Single-residue replacements in a minibinder against a Mortierellaceae profilin

The target is a profilin, a small actin-binding protein, from the fungal family Mortierellaceae. The site addressed by the 87-residue minibinder comprises the target's two termini, their adjoining helices, and nearby strand and loop residues.

Target sequence: MSWQQYVDDTLIGSGKVAKAAILGHDGSIWASTPDFKIPPAEGQKLEQAFTSTDDIAANGLYLLSKKYIYLRKPQENVIYAREGSNGVVCYKSSQCVIIGYYDEHHSAGNCNQIVENLGDYLLAQGF

Starting binder sequence: MSLEEKVLEALRKEFLGKKSFTVKEANEGMIRIAKKYDPEGKLMGKALKKVSKELKNSKLKKAFREAPPLFLEYMLEEAEKRKKKSQ

All structures are computed rather than measured, so every effect on binding is a prediction.

In the starting design, binder helix 3 (Gly45, Leu48, Lys49) meets target Ser94, Gln95 and Phe127. Binder helix 4 (Arg65, Pro68, Pro69, Leu70, Leu72, Glu73) meets target Met1, Ser2, Trp3, Tyr6, Trp30, Gln125 and Phe127. Each variant carries one replacement in the binder and is compared with its parent, the best design up to that point.

1. The Gly45Leu variant's predicted grip on the target is far looser than the parent's. The backbone of Gly45, in helix 3, hydrogen-bonds to target Gln95, whereas the leucine variant cannot be placed reliably on the target. This close approach probably leaves little room for a bulky side chain.

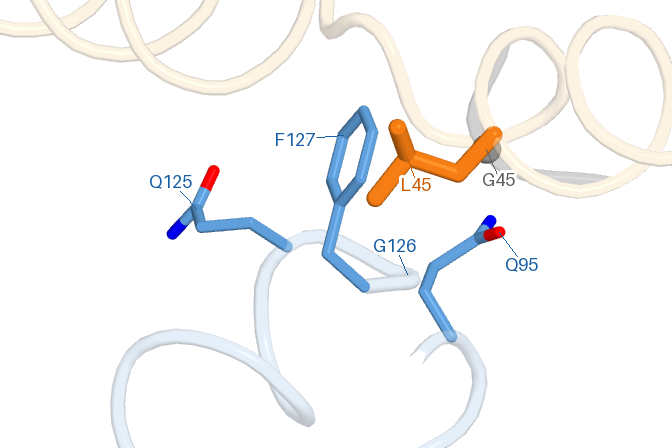
Gly45Leu overlaid on the parent's pose, with the old residue in gray, the new in orange, and target Gln95, Gln125, Gly126 and Phe127 in blue. In every panel, a dashed line is a polar contact in that particular model; the description keeps to bonds found in a majority of the models.

2. With the replacement Leu76Met, the design is predicted to underperform the parent. Leu76, in helix 4, only grazes target Tyr121, while methionine rests against it. The fuller contact does not explain the decline, and leucine is retained.

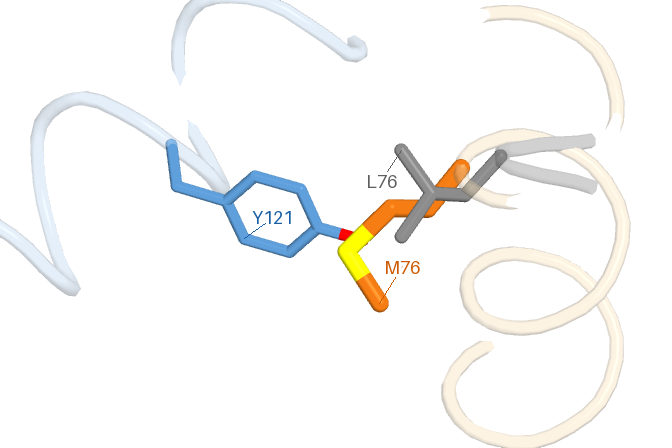
Leu76Met beside target Tyr121.

3. The binder with Leu72Ile is expected to bind more avidly than the parent. Leu72, in helix 4, lies against target Gln125 and Phe127; isoleucine keeps both and adds Tyr121. Binder Phe71 also gains contact with target Phe127, and binder Leu76 with target Gln125, suggesting that the differently branched side chain seats the helix better. This variant becomes the parent.

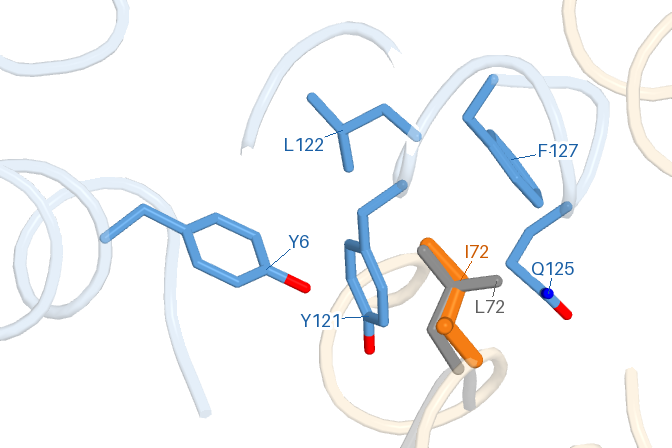
Leu72Ile among target Tyr6, Tyr121, Leu122, Gln125 and Phe127.

4. Should Ile72Val be made, recognition of the target is predicted to deteriorate sharply. Ile72 contacts target Tyr121, Gln125 and Phe127, but valine yields no dependable binding geometry. Valine keeps the branching and is one carbon shorter, so reach into this largely aromatic patch appears to matter.

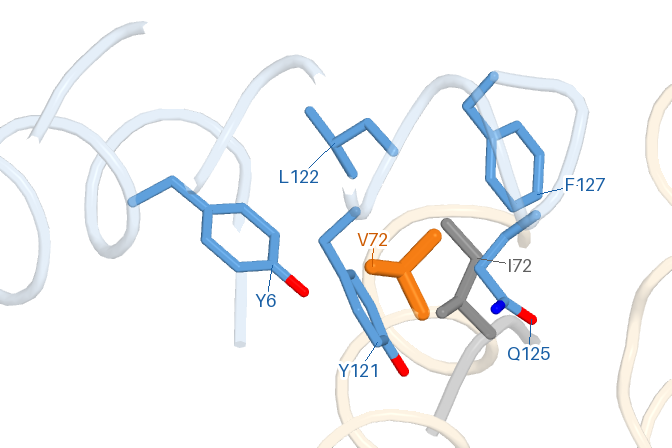
Ile72Val among target Tyr6, Tyr121, Leu122, Gln125 and Phe127.

5. Set against the parent, the Lys49Thr variant is computed to bind more weakly. Lys49, in helix 3, hydrogen-bonds to the backbone of target Ser94, whereas threonine only brushes Ser94 and Gln95. The bond from binder Gly45 to target Gln95 is also lost. Threonine is probably too short to secure this loop.

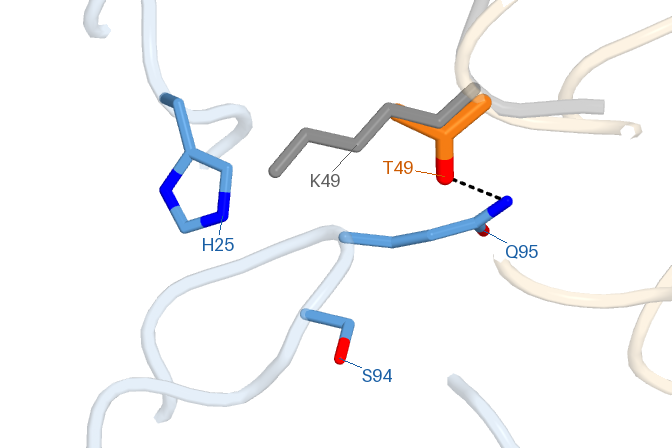
Lys49Thr with target His25, Ser94 and Gln95.

6. The Glu66Ile variant's modelled hold on the target is much looser than the parent's. Glu66, in helix 4, makes only glancing contact with target Ser2, Trp3 and Trp30, yet with isoleucine the binder's placement becomes uncertain. Such light contacts do not explain so large a loss, although this edge of the interface may favor a polar residue.

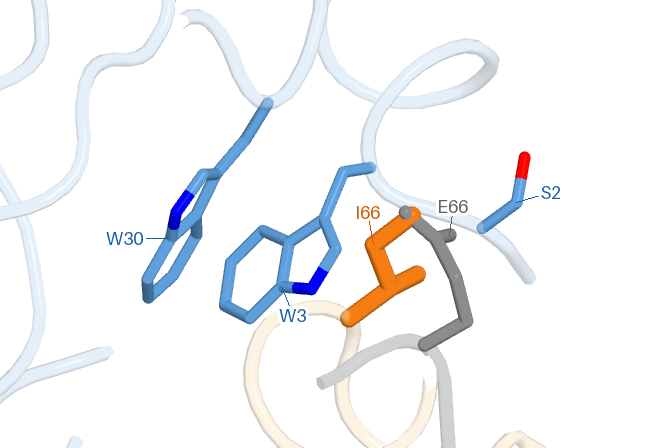
Glu66Ile overlaid on the parent's pose, with target Ser2, Trp3 and Trp30.

7. With the replacement Leu48Tyr, the design is predicted to outperform the parent by a wide margin. Leu48, in helix 3, contacts target Phe127; tyrosine keeps that contact and extends to Gln95, while binder Pro68 gains contact with target Trp3. An aromatic ring with a polar tip plausibly suits a surface formed by a phenyl ring and an amide. This variant, which also carries Ile72, becomes the parent.

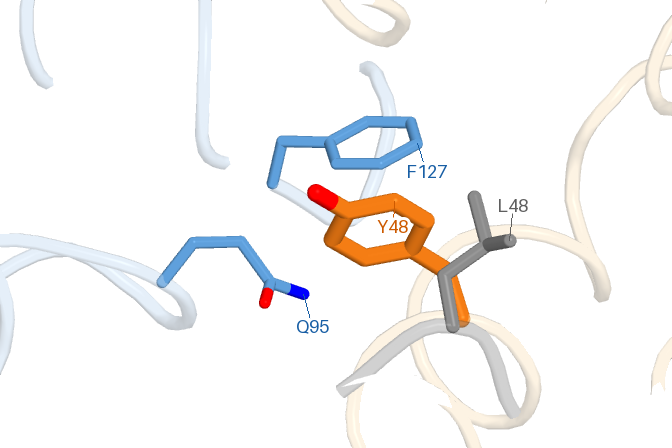
Leu48Tyr with target Gln95 and Phe127.

8. The binder with Arg65Pro is expected to bind far less avidly than the parent. Arg65, in helix 4, hydrogen-bonds through its backbone to target Trp3 and lies against Trp30. The proline variant has no reliable bound arrangement, perhaps because its ring distorts the backbone that makes this bond.

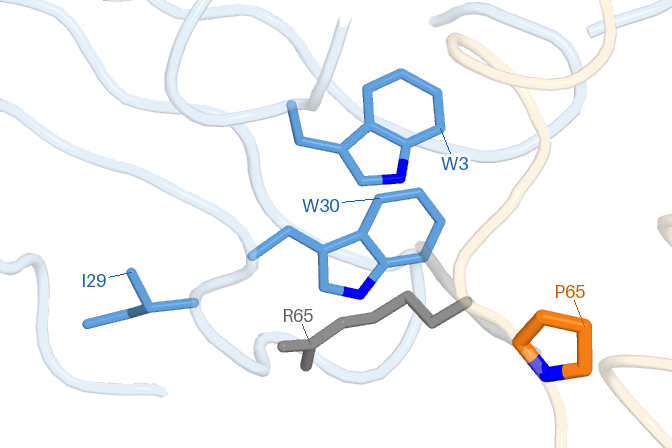
Arg65Pro overlaid on the parent's pose, with target Trp3, Ile29 and Trp30.

9. If Pro68Ala is introduced, predicted recognition of the target deteriorates greatly. Pro68, in helix 4, nestles against target Trp3 and Phe127, whereas alanine keeps no consistent contact. Proline rings often sit favorably on aromatic faces, and a methyl group is probably too small to substitute.

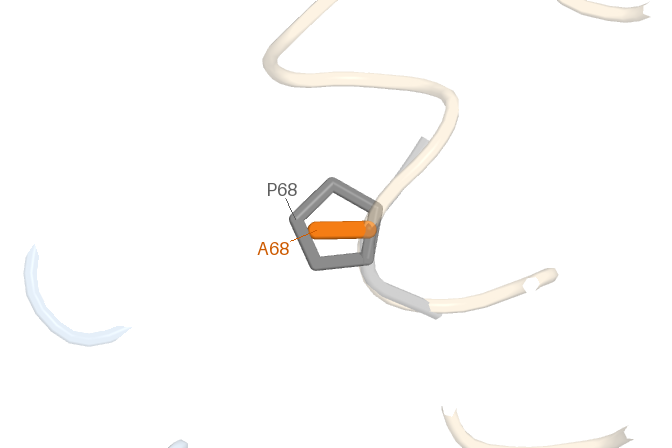
Pro68Ala, with the parent overlaid on the variant's pose and no target residue near enough to be drawn.

10. Compared with the parent, the Met44Val variant is computed to bind more weakly. Met44, in helix 3, lightly touches target Phe127, while valine makes no lasting contact with the target. Binder Met30 comes to rest against Phe127, apparently without compensating. The longer, more helix-favoring methionine may support this part of the binder better.

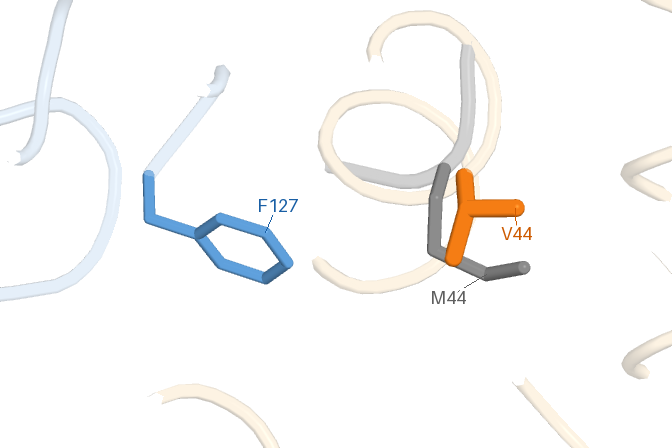
Met44Val with target Phe127.

11. The Arg65Ile variant's predicted grip is about as tight as the parent's. Isoleucine preserves both the backbone hydrogen bond to target Trp3 and the contact with Trp30. This suggests that the position supplies backbone geometry and aliphatic surface, and that its charge is dispensable. With no clear gain, Arg65 is retained.

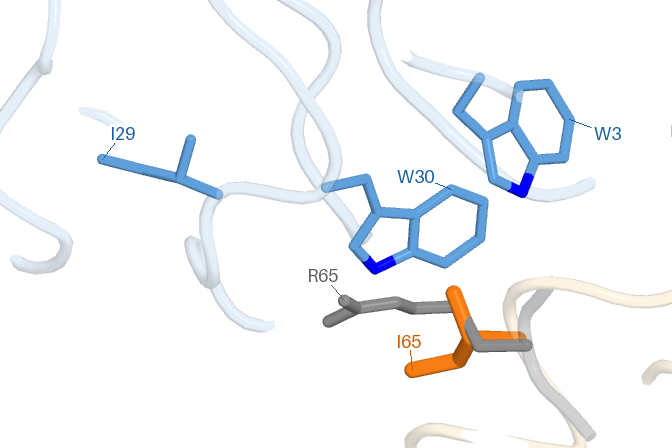
Arg65Ile with target Trp3, Ile29 and Trp30.

12. With the replacement Glu66Trp, the design is predicted to fall far short of the parent. Glutamate skims target Ser2, Trp3 and Trp30, while tryptophan leaves the binding mode unresolved. Two differently shaped hydrophobic residues thus fare similarly here, consistent with a preference for polarity or charge, although the contacts do not establish a cause.

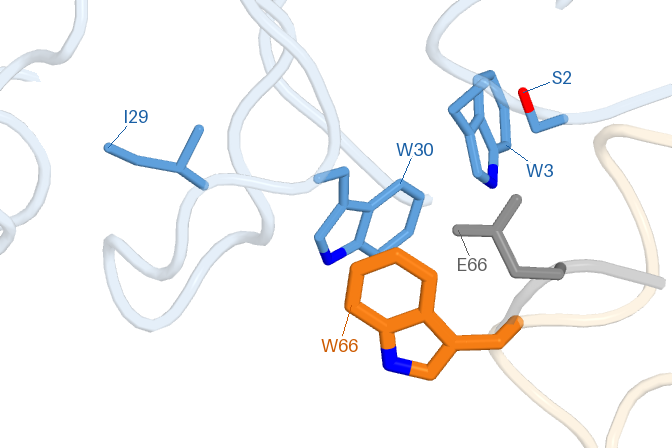
Glu66Trp with target Ser2, Trp3, Ile29 and Trp30.

13. The binder with Ile72Phe is expected to bind less avidly than the parent. Phenylalanine keeps the contacts with target Tyr121, Gln125 and Phe127 and adds Leu122. However, binder Pro68 loses target Trp3, and binder Phe71 loses target Phe127. The larger ring seems to gain its own contact at the expense of its neighbors' fit.

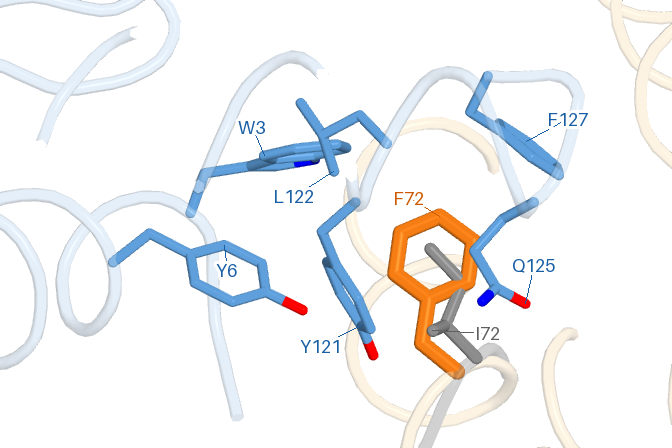
Ile72Phe among target Trp3, Tyr6, Tyr121, Leu122, Gln125 and Phe127.

14. Should Glu40Asp be made, recognition of the target is predicted to continue essentially unaltered. The position lies in a binder loop, and neither residue engages the target consistently. Shortening the side chain while keeping its charge presumably disturbs little, and the parent is kept.

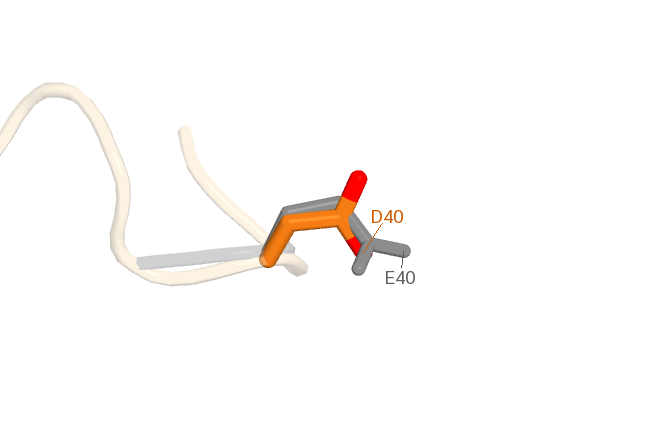
Glu40Asp, with no target residue near enough to be drawn.

15. Relative to the parent, the Pro69Leu variant is computed to bind far more weakly. Pro69, in helix 4, fits against target Met1, Ser2, Trp3 and Tyr6, and leucine maintains none of these contacts. The binder shifts, losing the bond from its Lys49 to target Ser94 and the contact of its Pro68 with target Trp3. The compact, rigid ring probably helps position the whole interface.

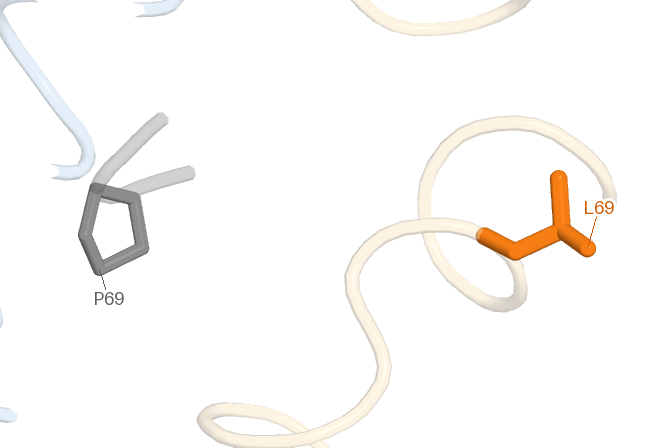
Pro69Leu, with the parent overlaid on the variant's pose and no target residue near enough to be drawn.

16. The Arg65Tyr variant's modelled grip is far looser than the parent's. Arginine provides the backbone bond to target Trp3 and the contact with Trp30, whereas tyrosine gives no trustworthy placement. Since isoleucine is tolerated, loss of charge is an unlikely cause; the rigid aromatic ring may instead fit poorly beside the two tryptophans.

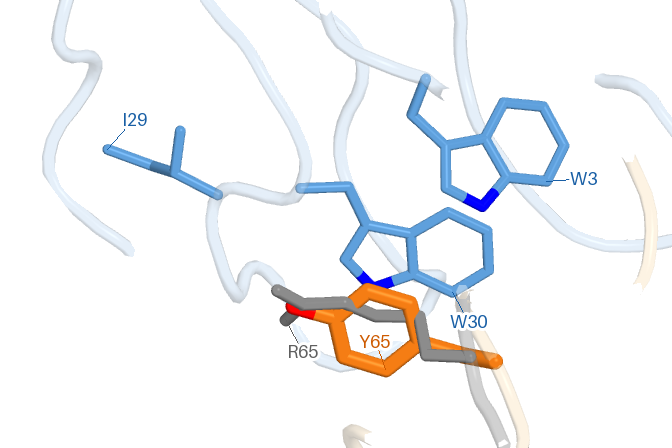
Arg65Tyr with target Trp3, Ile29 and Trp30.

The best design overall is variant 7, which combines Leu72Ile and Leu48Tyr. It is predicted to bind far better than the starting design, and its interface is modelled with confidence.

Final binder sequence: MSLEEKVLEALRKEFLGKKSFTVKEANEGMIRIAKKYDPEGKLMGKAYKKVSKELKNSKLKKAFREAPPLFIEYMLEEAEKRKKKSQ

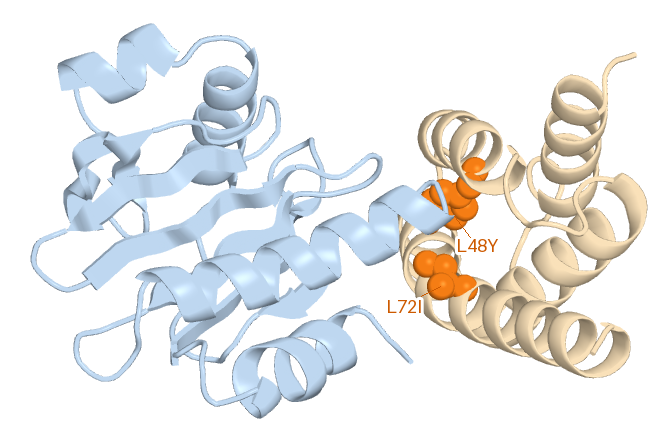
The final complex, with the target in pale blue, the binder in pale orange, and the replaced side chains, Tyr48 and Ile72, as orange spheres.

The predictions favor a binder that fits closely sized side chains against the target's aromatic residues. On helix 4, they favor proline at 68, against target Trp3 and Phe127, and proline at 69, against the target's N-terminal residues and Tyr6. Isoleucine is preferred at 72, facing target Tyr121, Gln125 and Phe127, over leucine, phenylalanine and especially valine. Binder Phe71 and Leu76 extend this patch, and binder Glu73 hydrogen-bonds to the backbone of target Met1, although positions 71 and 73 are untested. Position 65 accepts arginine or isoleucine, each touching target Trp30 while its backbone bonds to Trp3.

On helix 3, the predictions favor glycine at 45 for a close approach to target Gln95, tyrosine at 48 to span target Gln95 and Phe127, and a long hydrogen-bond donor, lysine, at 49 to reach target Ser94. They weigh heavily against leucine at 45, proline or tyrosine at 65, bulky hydrophobic residues in place of Glu66, and the loss of either interface proline. They also disfavor valine at 44, threonine at 49 and methionine at 76. Added contact alone does not ensure better predicted binding: both favorable replacements extend their own contacts while also bringing other binder residues against the target.